The starting design was a nanobody directed at an archaeal DUF72 domain-containing protein. Residues are numbered sequentially along each chain, not by an antibody convention. Every structure and outcome here was computed by a structure prediction model, and none was measured in a laboratory.

Target: MMGRMEIKVGCCGFPVGKSRYYRNFRLVEVNTTFYKYPRLTLMEKWRREAPEDFEFTVKANREITHLNKMDPEKSTRAIDKVVEICKKLRTRIVLLQTPASYKPSLPNIEKVGKILGIFIEKGIQPVYESRGEDWYKNEAPRLLRMKLKELDVPHVVDPLKYRPVYVGEVGYFRLHGLGKRMYRYDYSPEEHNEILRAIKNMNLKTAYILFNNIYMYSDALEFLDILQK

Starting nanobody: QVQLVESGGGLVQAGGSLRLSCAASGSISSSDIMGWYRQAPGKQRELVAAIINSRAILYADSVKGRFTISRDNAKNTVYLQMNSLKPGDTAVYYCNLDSGKTPNSPDYWGQGTQVTVSS

The two are predicted to dock like this:
Amino acid sequence: MMGRMEIKVGCCGFPVGKSRYYRNFRLVEVNTTFYKYPRLTLMEKWRREAPEDFEFTVKANREITHLNKMDPEKSTRAIDKVVEICKKLRTRIVLLQTPASYKPSLPNIEKVGKILGIFIEKGIQPVYESRGEDWYKNEAPRLLRMKLKELDVPHVVDPLKYRPVYVGEVGYFRLHGLGKRMYRYDYSPEEHNEILRAIKNMNLKTAYILFNNIYMYSDALEFLDILQK
Amino acid sequence: QVQLVESGGGLVQAGGSLRLSCAASGSISSSDIMGWYRQAPGKQRELVAAIINSRAILYADSVKGRFTISRDNAKNTVYLQMNSLKPGDTAVYYCNLDSGKTPNSPDYWGQGTQVTVSS
């Protein structure tokens, strides 16, 4: 039993104005980077205006994960652009999320490993989110675990739906809602406590909790209130 | 409880071959991940090869095509056939078992066996 796990709570993107957000949170996952490469001067401005103890994580651009399908040779420039954004924001964590169409196989897991390794070599800690049920069937969980453990890369999951195949001292969790209408979901108090229990059972030093549902601002605040009790 | 005992290390000339064995005892499942790590003086321990079964095998890039990992579930033993050995393969080789049942499952480690490749 670890009595000193650090839990960092935030949202995927800014759900309200930044000054209002900073009053309650010290973490955001930057998601605009998934759709485009923001100007570096804007990223510098975001860092400068944020509290000094505020943490940005960065979602890697879909060019890497969706267009190039984790091909390291095709992704060199895209990775460099993401790394420059991370440097301006002073972030240490980049999220790589592949689509459900990116199926588990040894070749695909090797590509995942190569892309993750490139970010590690450039001094940025990656975290990896696989999408789709196939990643949780048959040999896929064990194959992914072998690769992620080799690299010490957390497997990102929605903790109410799946258990990660691997975590180290750091865990990274994204909450996408549980209902039939993904993202259109408001978590109950019982579900907030279930999230906390699931995370505490993993013996982490640090857990990142990112809400990505339509009610993410209020849900993240509610989760923070539970942590303070 | 799991106990792992390595054997088969030794001194070999560059270009030669060695076969490492790791006998496992205790609570062992055929779904456990077994493998070999190595540590050279002054370096971090690194993965060499891991296996669940004949269709689920991972190799470090530096040993692909030269090393072959295999597993005999009846004997609870994992093997590492090391061919075309290079001086850079000199290290203590450790057997490892990972149940993978939980995200942070503990590893079990053998005592290690020395492999020395002379030029």

The nanobody sat against a helical stretch of the target and an adjoining loop. Its I33, I52 and L58 gathered around the target's M146, while D98 and D107 formed salt bridges with the target's K149, and D98 also with R145. In CDR3, P103 lay against the target loop at P164, Y166 and V167, making a backbone hydrogen bond with V167. From the framework, L47 touched the target's E150 and K64 paired with its E110. This design was the first baseline, and all mutations were made in the nanobody.

The first mutant, I33Y with D98Y and G100D, was much less likely to bind, by the model. It could not be placed with confidence, so only the old contacts offered clues. I33 had rested on the target's R145 and M146, where a tyrosine might not fit, and D98Y removed the charge that paired with R145 and K149. The separate effects could not be distinguished.

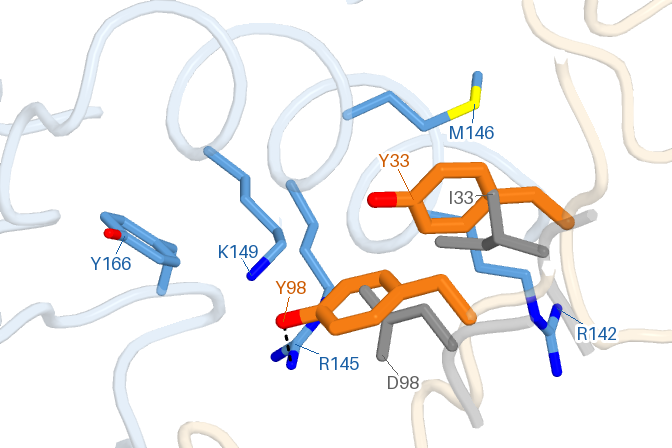
D98Y and I33Y near the target's R142, R145, M146 and K149, with old side chains gray, new ones orange and target residues blue. Only one of the repeated predictions is pictured each time, with dashes for its possible hydrogen bonds; some don't hold up in repeat predictions, and the text doesn't count them.

S105D, in CDR3, lowered the predicted likelihood of binding. Aspartate, like serine, only grazed the target's R145, and no salt bridge formed. Elsewhere, I33 lost its packing on R145 and A56 its contact with the target's L143. Placing an acid near an arginine was evidently not enough.

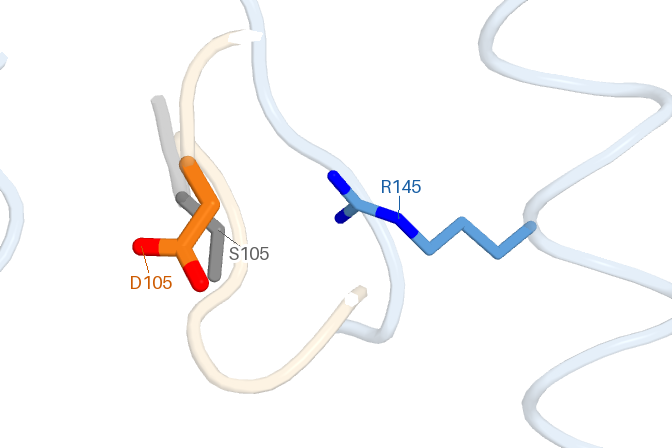
S105D beside the target's R145.

Combining I33L, G100Q and S105F made binding far less likely in the model, which found no reliable pose. I33 had been packed into the interface, whereas G100 and S105 had only brushed the target's arginines. The altered shape at 33 or the added bulk in CDR3 could have been responsible.

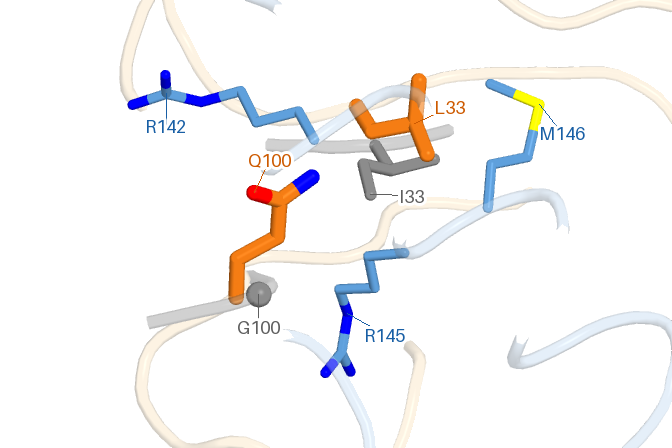
I33L and G100Q with the target's R142, R145 and M146.

With N53L, L58R and S99R, the predicted chance of binding dropped steeply, and the placement was again uncertain. Leucine could not keep N53's hydrogen bond to the target's E139. L58 had lain on the target's M146 and K147, and S99 had bonded to R142 through its backbone, so both new arginines may have met repulsion from an already positive surface.

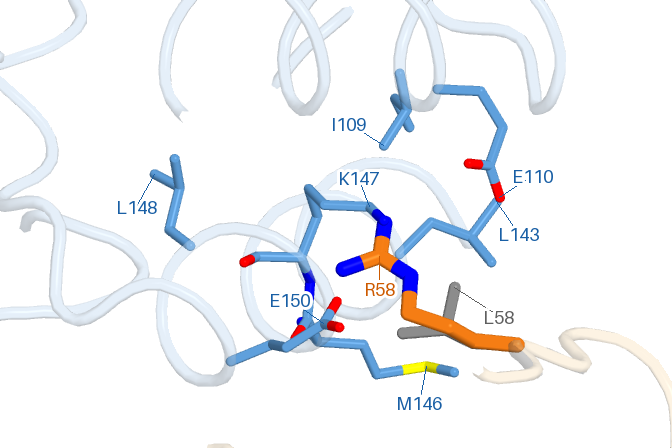
L58R, laid onto the earlier design's pose, near the target's M146, K147 and E150.

The mutant carrying S31Q, R55G and K101L was more likely to bind, by the model, and became the baseline. In CDR1, Q31 kept serine's backbone hydrogen bond to the target's R142 and added one through its longer side chain. G55 gave up a faint contact with the target's L106, and L101 grazed R163 as lysine had. CDR2 also readjusted: N53 switched its hydrogen bond from the target's E139 to R142, while S54 and I52 engaged E139. The new bonds and the removal of positive charge were both plausible benefits, but no mutation was isolated.

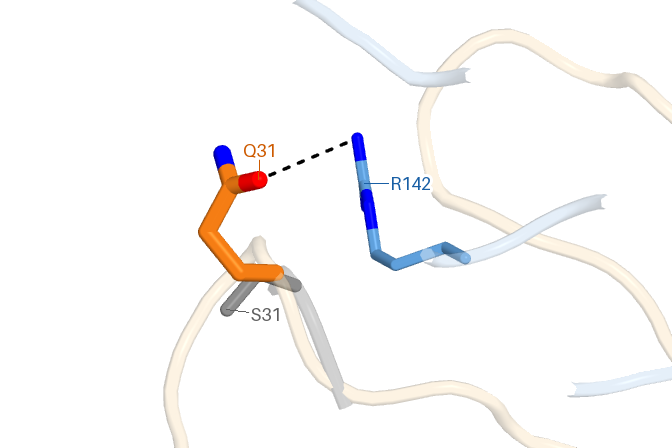
S31Q beside the target's R142.

Adding I33L, L58I and T102S left the nanobody much less likely to bind, according to the model. The pose shifted. L33 kept the target's M146 but lost R142, which I33 touched in this baseline, and I58 moved from M146 and K147 to L106 and L143. S102 preserved the backbone bond to the target's R145, but I52 left M146 and N53 lost R142. Even chemically conservative changes could rearrange this interface.

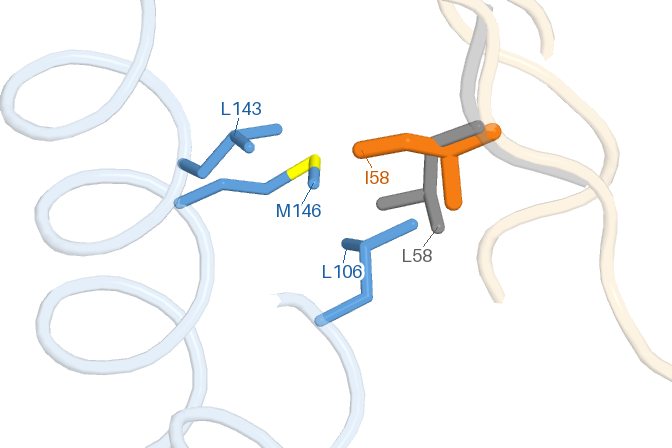
L58I with the target's L106, L143 and M146, the old binder laid onto the new pose.

I52V, in CDR2, sharply reduced the modelled likelihood of binding. Valine still packed on the target's R142 and M146 but no longer reached E139, and neighbouring N53 lost its hydrogen bond to R142. Isoleucine's extra carbon apparently helped seat this loop against the helix.

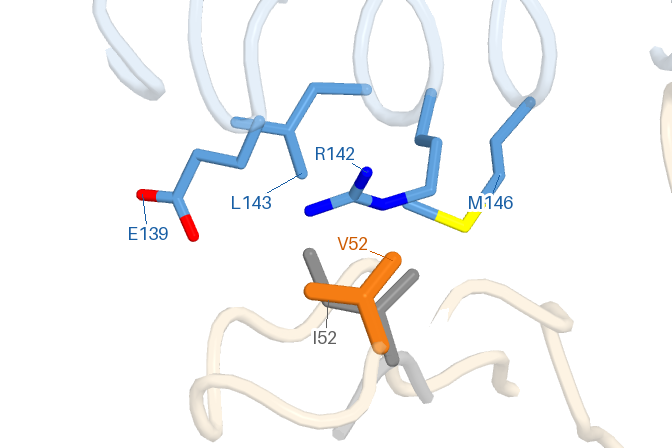
I52V against the target's E139, R142, L143 and M146.

The model rated Q31D with P103V far less likely to bind and gave it no dependable pose. Aspartate might have suited the target's R142 in charge, but it was shorter than the glutamine that had bonded there. Valine lacked the ring with which proline restrained CDR3 and packed on the target's R163, P164, Y166 and V167. Either loss might have mattered.

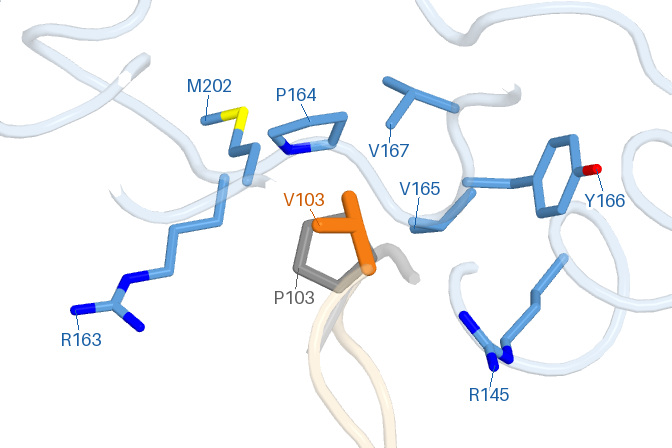
P103V beside the target's R145 and its loop from R163 to V167.

A50F, in CDR2, was less likely to bind, by the model. Alanine had touched the target's M146, and phenylalanine reached L143 as well. However, I52 lost its packing on R142 and M146, and L58 also left M146. The large ring seemed to gain its contact by crowding out its neighbours.

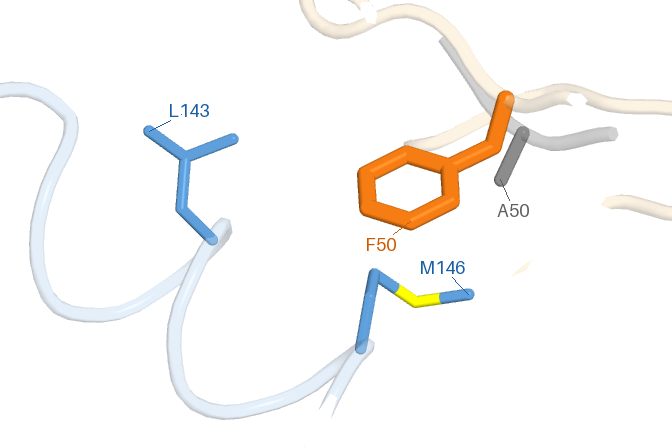
A50F against the target's L143 and M146.

For S30H, I33L and D98M together, the predicted prospect of binding fell a long way, and no convincing complex emerged. S30 had scarcely met the target's R142, but I33 had packed on R142 and M146. Uncharged methionine could not replace D98's salt bridges to R145 and K149.

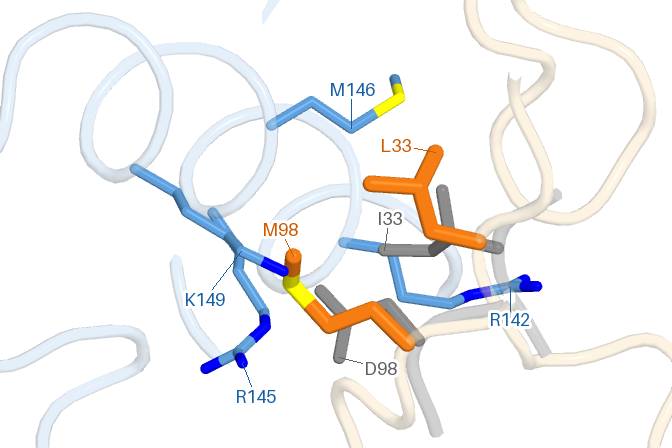
D98M and I33L, laid onto the earlier design's pose, with the target's R142, R145, M146 and K149.

I33L alone was much less likely to bind, by the model. Leucine held the target's M146 but lost R142. Although S99 gained a backbone bond to R142, contacts vanished between I52 and M146, N53 and R142, and L47 and E150. Leucine and isoleucine are the same size, so the branch close to isoleucine's backbone was probably what suited this site. This mutation could have accounted for much of the loss in the earlier mutants containing it.

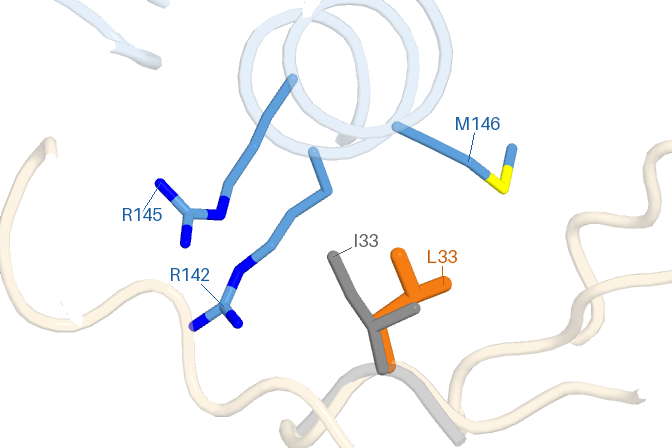
I33L with the target's R142, R145 and M146.

S30T with G100D greatly diminished the computed chance of binding, leaving the pose unresolved. The original residues had only skimmed the target's R142 and R145, respectively, so contacts did not explain the result. Glycine may have allowed a CDR3 bend that larger residues resisted, although it was never replaced on its own.

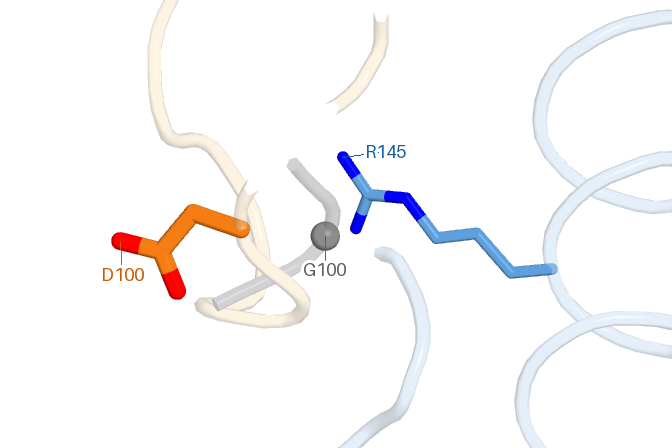
G100D near the target's R145.

Y59R with T102Y raised the likelihood of binding in the model, and both were carried into the baseline. Neither residue at 59, in CDR2, touched the target steadily. Y102 made the same backbone bond to the target's R145 as threonine had, and N104 lost its packing on V167. The contacts gave no clear reason for the gain.

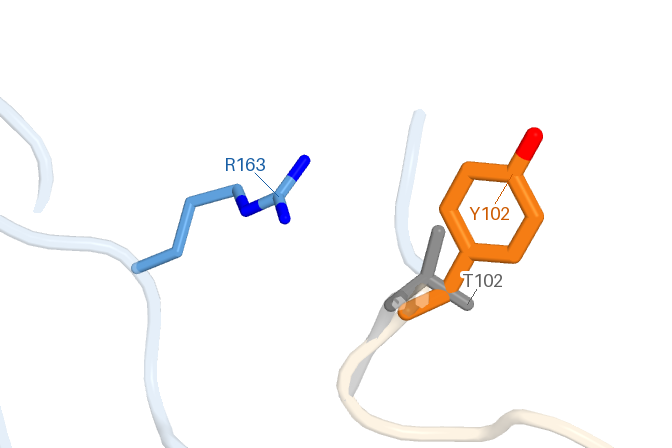
T102Y near the target's R163.

A56K, in CDR2, made binding more likely by the model's estimate and joined the baseline. Alanine had hardly reached the target's L106, E139 and L143, whereas lysine packed on them and formed a salt bridge with E139. Its hydrocarbon stem and charged tip appeared well matched to a patch of leucines bordered by an acid.

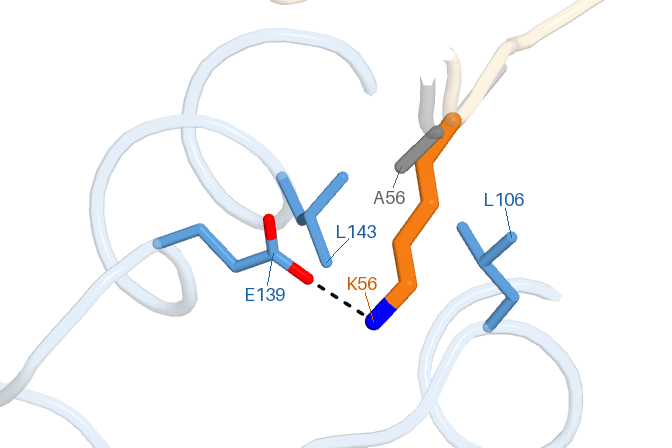
A56K with the target's L106, E139 and L143.

K56L was far less likely to bind, by the model. Leucine retained only the target's L143, losing L106 and both the packing and the salt bridge at E139. Taken with the alanine result, this suggested that the site needed reach and positive charge as well as a nonpolar surface.

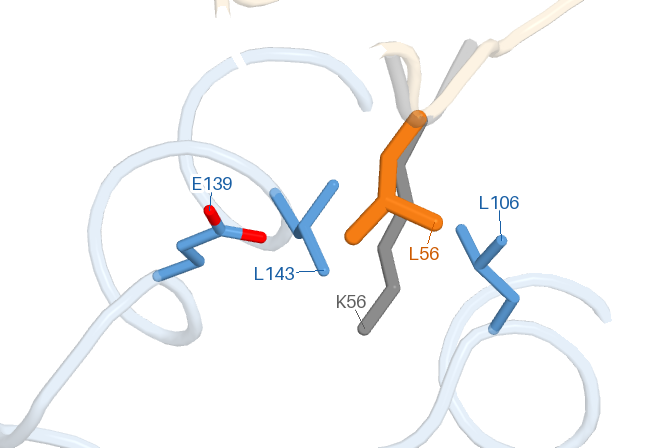
K56L with the target's L106, E139 and L143.

P103N with D107E decreased the modelled chance of binding. E107 kept the salt bridge to the target's K149 and added R145. N103 hydrogen-bonded to the backbone of the target's P164 and V167, but lost proline's bond to R145 and its packing on P164, Y166 and M202. Nearby, L101 lost a backbone bond to the target's R163, and N104 switched from M202 to N201. The new polar contacts may not have offset the lost fit, though the mutations were not separated.

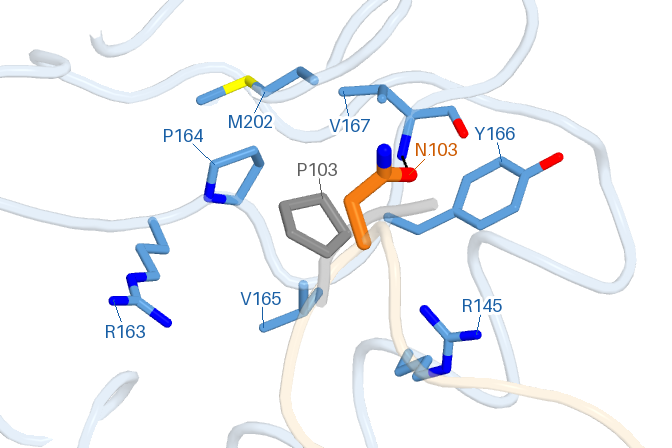
P103N among the target's R145, P164, Y166, V167 and M202.

The best design therefore carried S31Q, R55G, A56K, Y59R, K101L and T102Y. By the model, it was far more likely to bind than the starting nanobody, and its interface was predicted with confidence.

Final nanobody: QVQLVESGGGLVQAGGSLRLSCAASGSISSQDIMGWYRQAPGKQRELVAAIINSGKILRADSVKGRFTISRDNAKNTVYLQMNSLKPGDTAVYYCNLDSGLYPNSPDYWGQGTQVTVSS

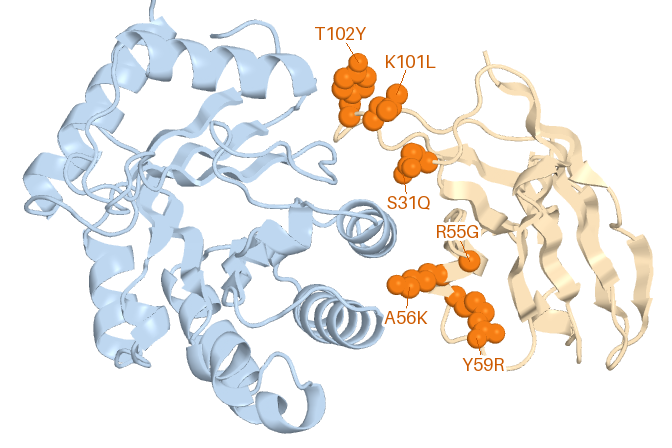
The final complex, with the target pale blue, the binder pale orange and side chains that differ from the start as orange spheres.

Overall, the predictions favored a closely fitted nonpolar cluster around the target's M146, with isoleucine at binder positions 33 and 52, a small residue at 50 and, less certainly, leucine at 58. At 56 they favored a long, positive side chain spanning the target's L106, L143 and E139. With evidence only from combined mutations, they also favored hydrogen-bonding side chains at 31 and 53 for the target's R142, an acid at 98 for R145 and K149, glycine at 100, and proline at 103 against the target loop. They weighed against reshaping or shortening the isoleucines, adding an aromatic ring at 50, putting leucine at 56, and placing aspartate at 105, where it found no partner.